A proline stood at the start of a helix, with a lysine just before it and two tyrosines just after. It lay at the centre of an antibody's site on a staphylococcal transcriptional regulator of the SarA/Rot family. All the structures and binding effects that follow were predicted by computer, and none was measured.

The target sequence, possibly one domain of the protein: VKKFFRDTKKKFNLNYEEIYILNHILRSESNEISSKEIAKCSEFKPYYLTKALQKLEELELVSKKRSLEDERTVIVIVTDSQKANIHKLISELEEYIKN

The starting antibody Fv: VH: EVQLVESGGGLVQPGGSLRLSCAASGFTFSKFYMNWVRQAPGKGLEWVGEIQPKRRSYTTHYAESVKGRFTISRDDSKNSLYLQMNSLKTEDTAVYYCAREAFTTTSGTYYYNAVDPWGQGTTVTVSS VL: DIVMTQTPLSLSVTPGQPASISCKSSQSLLLDDGYTFLNWVLQKPGQSPQRLIYEVSKRVSGVPDRFSGSGSGTDFTLKISRVEAEDVGVYYCMQDILFWTFGQGTKLEIK

This is the structural model for those sequences.
Amino acid sequence: VKKFFRDTKKKFNLNYEEIYILNHILRSESNEISSKEIAKCSEFKPYYLTKALQKLEELELVSKKRSLEDERTVIVIVTDSQKANIHKLISELEEYIKN
Amino acid sequence: EVQLVESGGGLVQPGGSLRLSCAASGFTFSKFYMNWVRQAPGKGLEWVGEIQPKRRSYTTHYAESVKGRFTISRDDSKNSLYLQMNSLKTEDTAVYYCAREAFTTTSGTYYYNAVDPWGQGTTVTVSS
Amino acid sequence: DIVMTQTPLSLSVTPGQPASISCKSSQSLLLDDGYTFLNWVLQKPGQSPQRLIYEVSKRVSGVPDRFSGSGSGTDFTLKISRVEAEDVGVYYCMQDILFWTFGQGTKLEIK
Repeated sequence: VKKFFRDTKKKFNLNYEEIYILNHILRSESNEISSKEIAKCSEFKPYYLTKALQKLEELELVSKKRSLEDERTVIVIVTDSQKANIHKLISELEEYIKN
Repeated sequence: EVQLVESGGGLVQPGGSLRLSCAASGFTFSKFYMNWVRQAPGKGLEWVGEIQPKRRSYTTHYAESVKGRFTISRDDSKNSLYLQMNSLKTEDTAVYYCAREAFTTTSGTYYYNAVDPWGQGTTVTVSS
Repeated sequence: DIVMTQTPLSLSVTPGQPASISCKSSQSLLLDDGYTFLNWVLQKPGQSPQRLIYEVSKRVSGVPDRFSGSGSGTDFTLKISRVEAEDVGVYYCMQDILFWTFGQGTKLEIK
């Protein structure tokens, strides 16, 4: 696991937290995922979760909005095109590890 | 009820070593980031370091003043947090507290407990 | 490291009078999700530190409403509207955005 994240950071410029979130998005049937759900599943401290989401948004892999029901909760939004890009990226990562 | 109890303090000579323990109860210890904080006599509070839970690979971080000399560890099966202090200096004289990180991950709530317990502290004196 | 600077470092107050403590951080304590990781901690004589205020202005359960916190970004204030004898101790501002750092502390005494 630690070797995997070292290698993926070097080649893809992604940390464990970003990869975790991308996989969570791929497992979800929804195009909107709350930061509350990600925090519960990941057990990431707020700082790490926020920085990972910022990075993924900078890479244009996701978008963010505030929850209408709770302004403290961020909603992660992915388009079908973004989800396809995420799938492609994760597949490339999996092939890299196998080799 | 949440409780943290520090132990293992004492008198030690400069250059010596000491191991502090923190016994935790009343919460799911294994899910929390844990911290050590110290207070030199008549001085303010100083963060010493943290240890992260198993899902975060038990990663540790330290204040610059103790880096390389102190090691934080935990034993989740015993609900215990430890601070191994080596190469002690007189400046390390302080009351040492263990403290739980204020947020919780166990309920899926991302923020901040209204009350966050600190232990009662254990005193370390480094003197010739 | 995020440096926290408190002023004043000492206050001597007549009972019933207000008190105000300022805290400045070297960088913003606000994360994108709208949380500001600024806390006020009180250490009463002979006791362990205990949190009074979290997220700038929210009182911990049991803290009297004469305590109020305010501020944003890098500038924060703790106010006590009418100081009582039980309020003596050292007040610290503290940030916990990632690693913890504390202000120098403000010792509150009764005249």

Numbering runs sequentially along each chain, not by an antibody scheme. Antibody residues are labelled heavy or light, and all others are the target's.

That proline, Pro46, initially lay against heavy Phe103 and Tyr110 and light Leu31 and Phe37. Lys45 formed salt bridges with heavy Glu50 and Glu101, while light Leu98 rested on Tyr47 and Tyr48. Each round was compared with the parent sequence, the best design up to that point.

## Round 1: light Ile97

Arginine in place of light Ile97, in CDR-L3, made the modelled interaction much weaker. The isoleucine had only grazed Lys45 and Tyr47, and the variant could not be placed reliably on the target. A long, positive side chain may have been unwelcome so near Lys45.

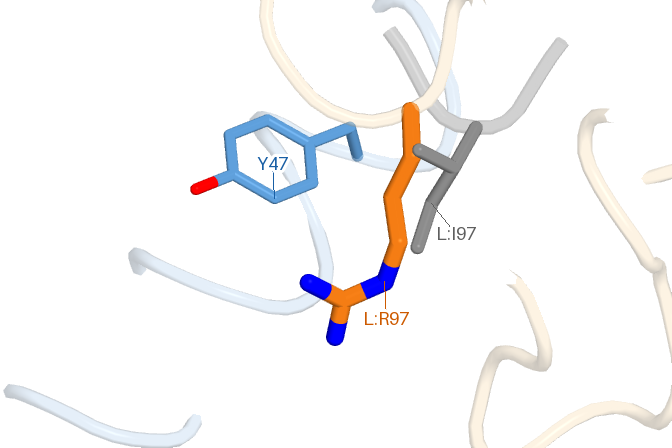
Arginine (orange) in place of light Ile97 (gray), with the target's Tyr47 in blue. Dashes in these pictures mark polar contacts in a single prediction; the text counts only contacts that most of the models share.

## Round 2: light Leu98

Next door, isoleucine in place of light Leu98 was expected to hurt badly. The leucine had lain against both tyrosines and made a backbone hydrogen bond to Lys45, whereas its isomer gave no dependable complex. Branching closer to the backbone perhaps disturbed the loop's fit.

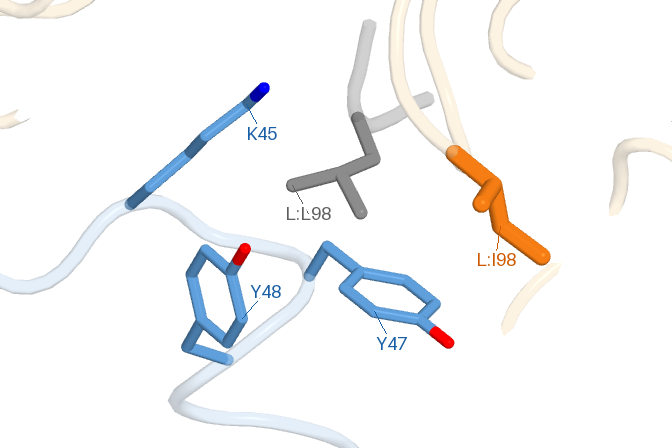
Isoleucine in place of light Leu98, with Lys45, Tyr47 and Tyr48.

## Round 3: light Asp33

With valine in place of light Asp33, in CDR-L1, the modelled interaction got stronger. The aspartate had brushed Thr50, Arg66, Arg72 and Val74, but valine settled against Pro46, whose ring plausibly suited a nonpolar partner.

The antibody also shifted. Light Leu30 reached Arg72, and the backbone of light Asp32 hydrogen-bonded to Ser35 and Val74. Meanwhile heavy Lys31 and Glu50 lost their salt bridges to Glu43 and Lys45, and heavy Tyr33 its hydrogen bond to the Lys45 backbone. This variant became the parent sequence.

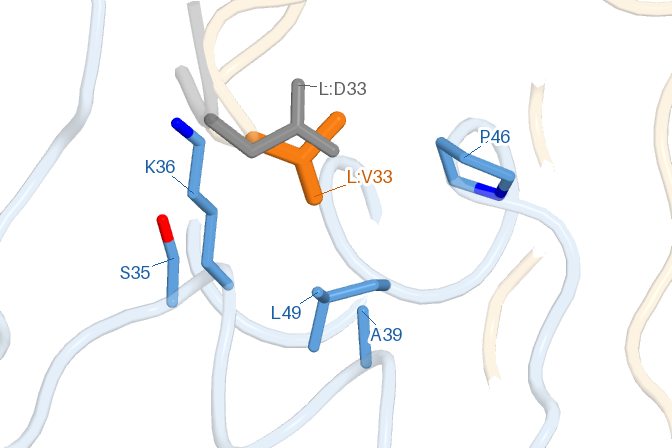
Valine in place of light Asp33, near Ser35, Pro46 and Leu49, with the old binder laid onto the new pose.

## Round 4: light Gln27

Tryptophan in place of light Gln27, also in CDR-L1, weakened the modelled interaction. Neither residue touched the target consistently. Elsewhere, light Asp32 gained a backbone hydrogen bond to Thr50 and light Leu98 lost packing against Lys45, a trade that did not clearly explain the result.

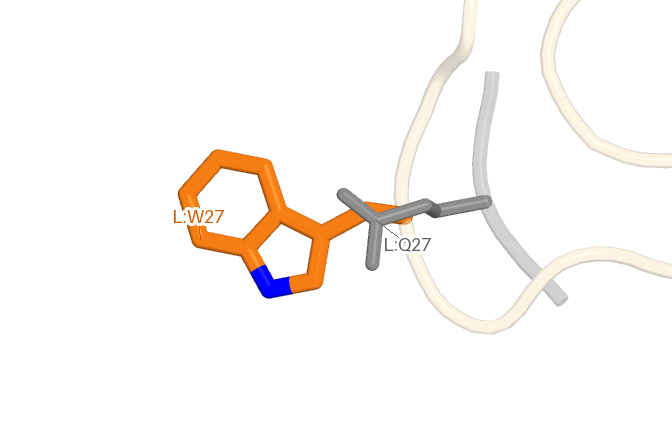
Tryptophan in place of light Gln27, with no target residue close enough to draw.

## Round 5: light Val33

Threonine in place of light Val33 was expected to hurt. Packing against Pro46 dwindled to glancing contacts, and heavy Tyr110 came away from Ala39. Threonine has nearly valine's shape but swaps a methyl for a hydroxyl, which suggested that this spot preferred a nonpolar surface.

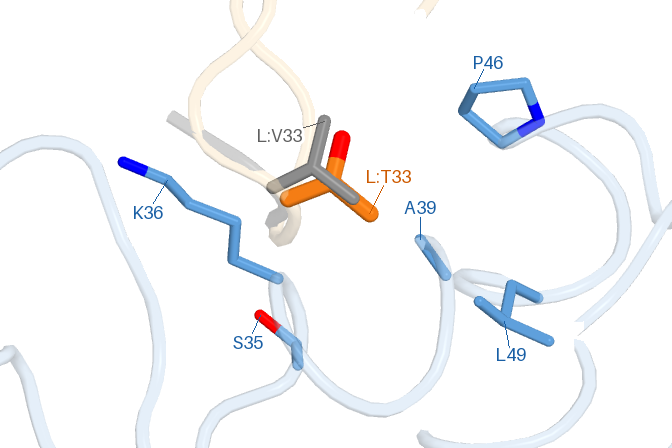
Threonine in place of light Val33, with Ser35, Ala39, Pro46 and Leu49.

## Round 6: heavy Tyr112

Valine in place of heavy Tyr112, in CDR-H3, left the modelled interaction essentially unchanged. Neither side chain had a lasting contact with the target, probably the reason the ring mattered so little. The parent sequence kept its tyrosine.

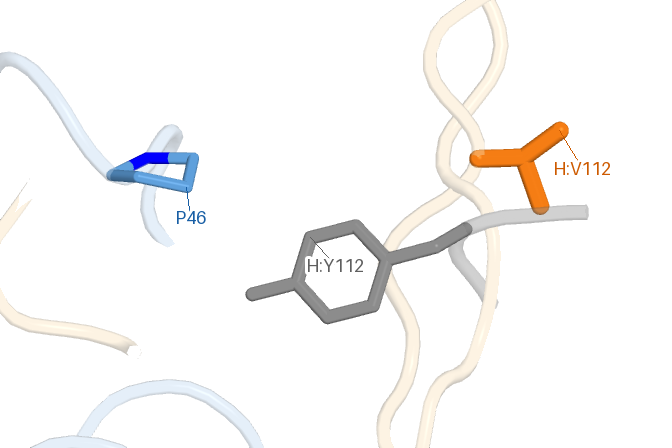
Valine in place of heavy Tyr112, with Pro46.

## Round 7: heavy Thr105 and light Gln27

Phenylalanine in place of heavy Thr105, in CDR-H3, together with tryptophan in place of light Gln27, made the modelled interaction far weaker. The threonine had rested on Glu43, while the glutamine had no regular partner. No trustworthy arrangement emerged for the variant, so contacts could not apportion the blame.

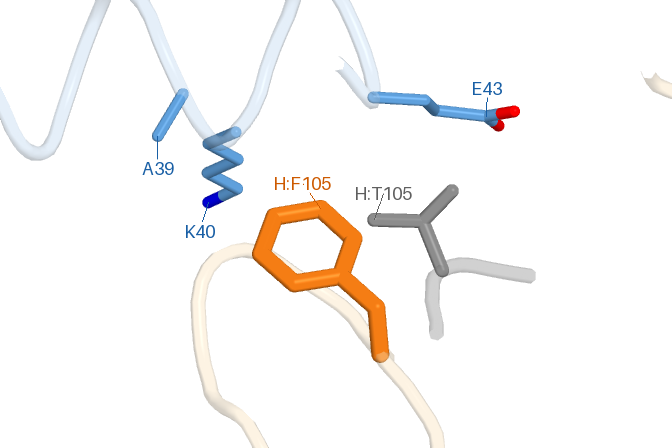
Phenylalanine in place of heavy Thr105, with Ala39, Lys40 and Glu43.

## Round 8: heavy Tyr33

In CDR-H1, leucine in place of heavy Tyr33 was expected to hurt. The tyrosine had leaned on Lys45, which leucine scarcely reached. An aromatic ring offers a broad face to a lysine, and the smaller side chain apparently supplied nothing in exchange.

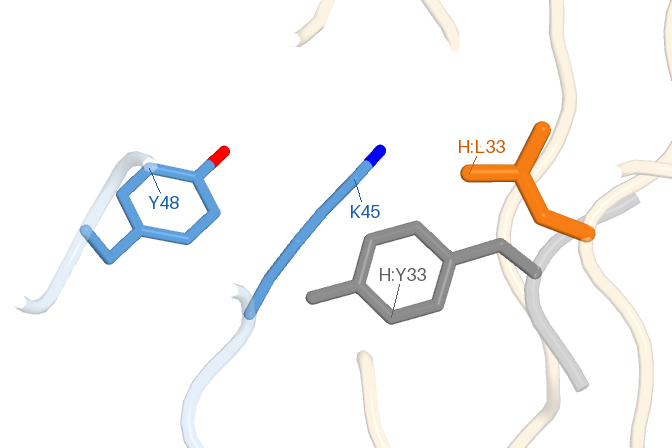
Leucine in place of heavy Tyr33, with Lys45 and Tyr48.

## Round 9: heavy Thr105

On its own, phenylalanine in place of heavy Thr105 strengthened the modelled interaction. Where threonine had met only Glu43, the ring also covered Ala39 and Lys40, presumably burying more of their nonpolar surface. Light Asp32 added a backbone hydrogen bond to Thr50 and packing against Leu53. The substitution joined the parent sequence, and the loss in round 7 now appeared to depend on the accompanying tryptophan.

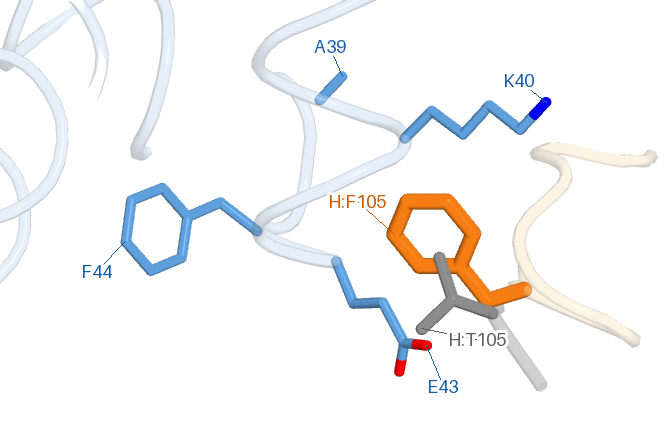
Phenylalanine in place of heavy Thr105, with Ala39, Lys40, Glu43 and Phe44.

## Round 10: light Phe37

With tyrosine in place of light Phe37, in CDR-L1, the modelled interaction got weaker. Both rings sat against Pro46, so the contacts offered no explanation. One possibility was the cost of partly burying a hydroxyl.

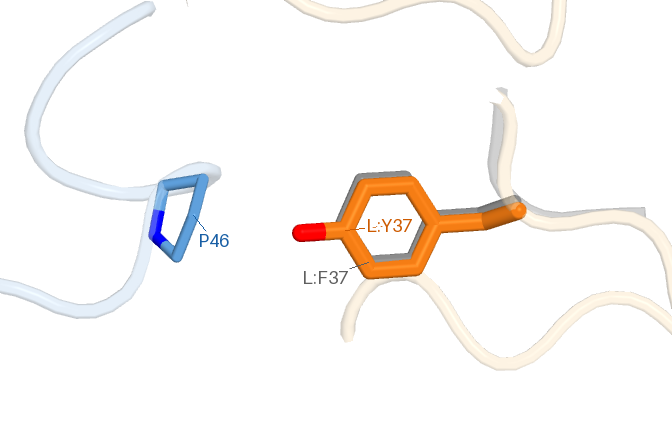
Tyrosine in place of light Phe37, beside Pro46.

## Round 11: light Val33 and Leu98

Aspartate in place of light Val33 and glutamate in place of light Leu98 were together expected to hurt severely. The aspartate hardly met Pro46. The glutamate stayed against Tyr47 and hydrogen-bonded to it, but lacked leucine's contact with Tyr48. Charging two nonpolar contacts probably cost more than that bond repaid, although their shares could not be separated.

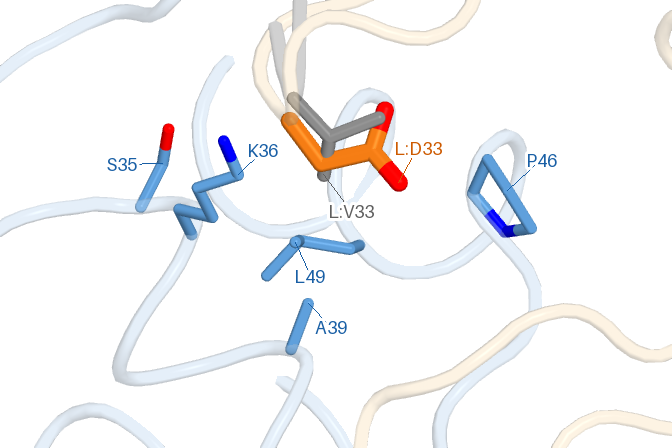
Aspartate in place of light Val33, with Ser35, Pro46 and Leu49.

## Round 12: heavy Phe105 and light Val33

Threonine in place of heavy Phe105, combined with leucine in place of light Val33, greatly weakened the modelled interaction. Threonine retained only Glu43, and light Asp32 lost the contacts gained in round 9. Leucine reached Ser35 and Leu49 as well as Pro46. Removing the ring likely contributed, but leucine's own effect remained unknown.

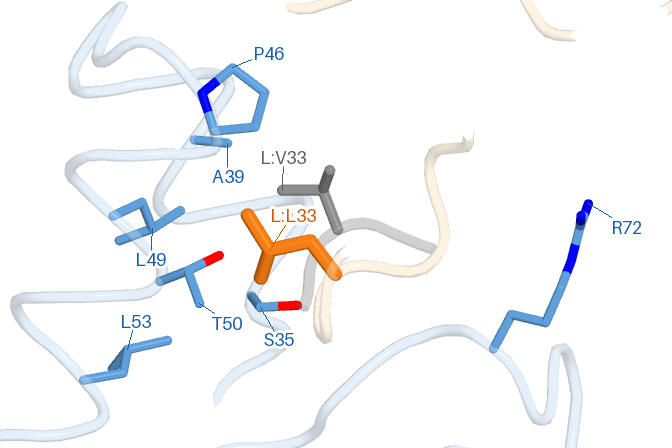
Leucine in place of light Val33, with Ser35, Pro46, Leu49 and neighbouring residues.

## Round 13: heavy Tyr33 and light Ile97

Aspartate in place of heavy Tyr33, with alanine in place of light Ile97, was expected to help. The aspartate replaced packing against Lys45 with a salt bridge, something leucine could not offer in round 8. The alanine largely withdrew from Tyr47, against which the isoleucine had by then settled.

In CDR-H2, heavy Arg55 gained a salt bridge to Glu43. Heavy Arg56 left Glu17 and Tyr48 to hydrogen-bond with the Glu43 backbone, coming near the like charge of Lys45, and heavy Gln52 lost its hydrogen bond to Tyr48. The new charge pairs were a plausible source of the gain, but neither substitution was tested alone. Both entered the parent sequence.

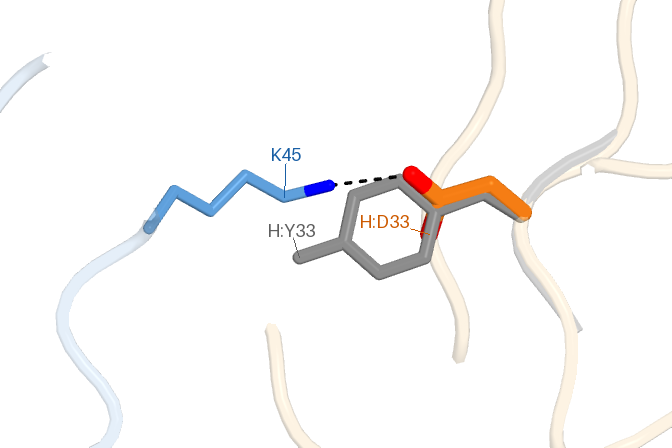
Aspartate in place of heavy Tyr33, beside Lys45, with the old binder laid onto the new pose.

## Round 14: light Gln27 and Leu98

Tryptophan in place of light Gln27, plus lysine in place of light Leu98, left the modelled interaction about the same. The glutamine had by now found a hydrogen bond to Tyr47, which tryptophan exchanged for packing. Lysine lay against Tyr47 as leucine had, presumably using its hydrocarbon stem. Neither was carried forward.

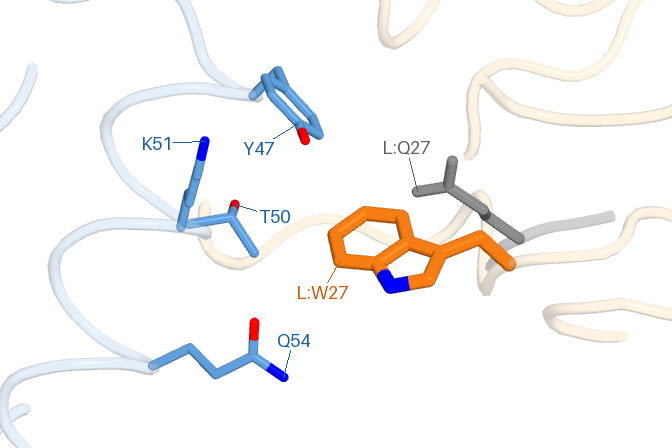
Tryptophan in place of light Gln27, with Tyr47, Thr50, Lys51 and Gln54.

## Round 15: light Phe37 and Leu98

With tyrosine in place of light Phe37 and lysine in place of light Leu98, the modelled interaction got much weaker. Lysine again held on to Tyr47, but the tyrosine only skimmed Pro46. Light Val33 gained contact with Ser35, while heavy Arg55 lost its salt bridge to Glu43 and light Thr36 its hydrogen bond to Arg72. Round 10 made the tyrosine a suspect without clearing the lysine.

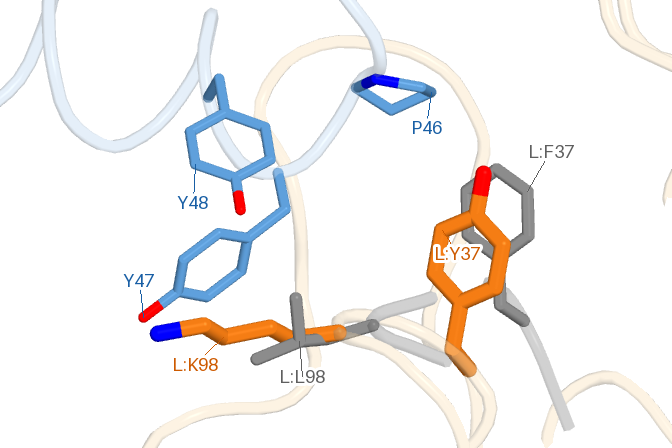
Lysine in place of light Leu98 and tyrosine in place of light Phe37, with Pro46, Tyr47 and Tyr48.

## Round 16: light Gly34

Arginine in place of light Gly34, in CDR-L1, was expected to hurt greatly. The glycine had sat just within reach of Arg72 and Thr73, and the variant found no convincing position. Crowding, repulsion from Arg72 or the loss of glycine's backbone freedom could each have been responsible.

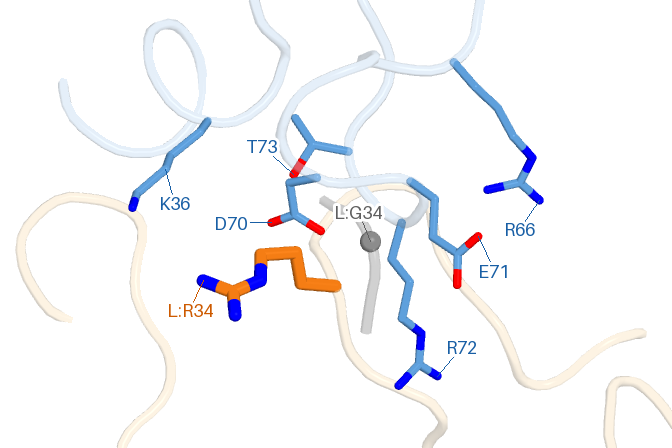
Arginine in place of light Gly34, with Lys36, Arg66, Arg72 and Thr73.

## Round 17: light Gln27

Tryptophan in place of light Gln27, alone in this parent sequence, made the modelled interaction far weaker. The ring spread over Tyr47, Thr50 and Lys51 but gave up glutamine's hydrogen bond to Tyr47. That loss could be only part of the story, since tryptophan was also unfavourable in round 4, before the bond existed. Nor did the contacts explain why it was tolerated alongside light Lys98.

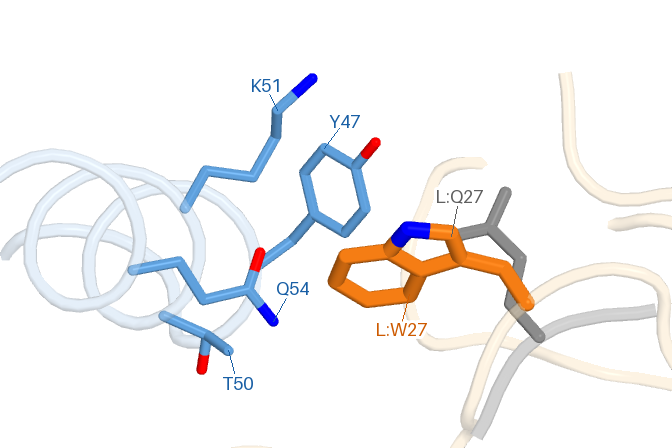
Tryptophan in place of light Gln27, near Tyr47, Thr50, Lys51 and Gln54.

## Round 18: light Asp32

Threonine in place of light Asp32, in CDR-L1, was expected to hurt a great deal. It preserved the backbone hydrogen bonds to Ser35, Thr50 and Val74 and the packing against Thr50, Leu53 and Val74, and even added a hydrogen bond to Thr50. The salt bridge to Lys64 disappeared, however, which pointed to the negative charge as the important feature.

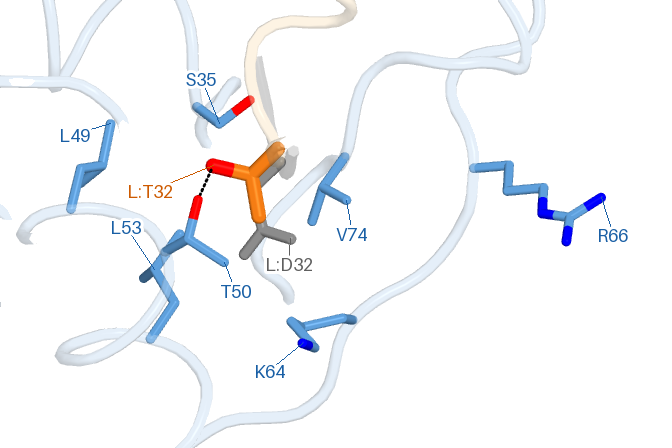
Threonine in place of light Asp32, with Ser35, Thr50, Leu53, Lys64 and Val74.

## What the predictions favoured

The best design came from round 13, and its modelled interaction was far stronger than the starting antibody's, with a confidently predicted interface. It carried aspartate in place of heavy Tyr33, phenylalanine in place of heavy Thr105, valine in place of light Asp33 and alanine in place of light Ile97.

Its sequence: VH: EVQLVESGGGLVQPGGSLRLSCAASGFTFSKFDMNWVRQAPGKGLEWVGEIQPKRRSYTTHYAESVKGRFTISRDDSKNSLYLQMNSLKTEDTAVYYCAREAFTFTSGTYYYNAVDPWGQGTTVTVSS VL: DIVMTQTPLSLSVTPGQPASISCKSSQSLLLDVGYTFLNWVLQKPGQSPQRLIYEVSKRVSGVPDRFSGSGSGTDFTLKISRVEAEDVGVYYCMQDALFWTFGQGTKLEIK

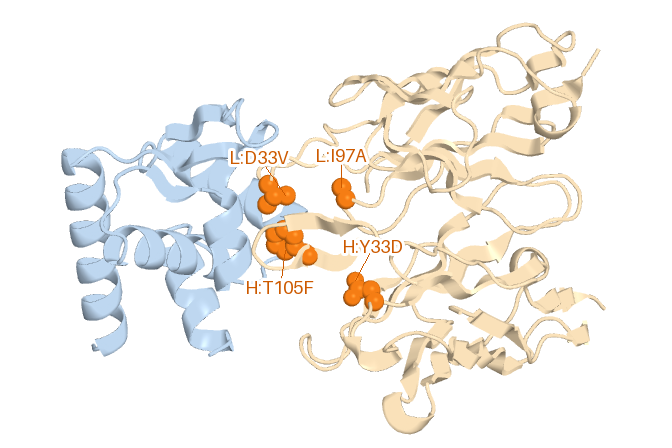
The whole final complex, with the target pale blue, the binder pale orange and side chains that differ from the start as orange spheres.

The predictions favoured a nonpolar cradle around Pro46, built from light Leu31, Val33 and Phe37 and the ring of heavy Tyr110, with heavy Phe105 extending the cover to Ala39. Tyr47 took packing from light Leu98 and a hydrogen bond from light Gln27.

Around that centre they favoured opposite charges: light Asp32 for Lys64, heavy Arg55 for Glu43, and heavy Asp33 for Lys45, the last tested only alongside the small light Ala97. CDR-L1 carried much of the interface, with light Asp32 also anchored through its backbone and light Leu30 and Thr36 meeting Arg72.

They argued against polar groups at light positions 33 and 37, arginine at light 34 or 97, isoleucine at light 98, leucine at heavy 33 and, in most settings, tryptophan at light 27. Neighbouring positions could want opposite chemistry: the predictions preferred an aspartate at light 32, facing a lysine, and a valine at light 33, facing the proline.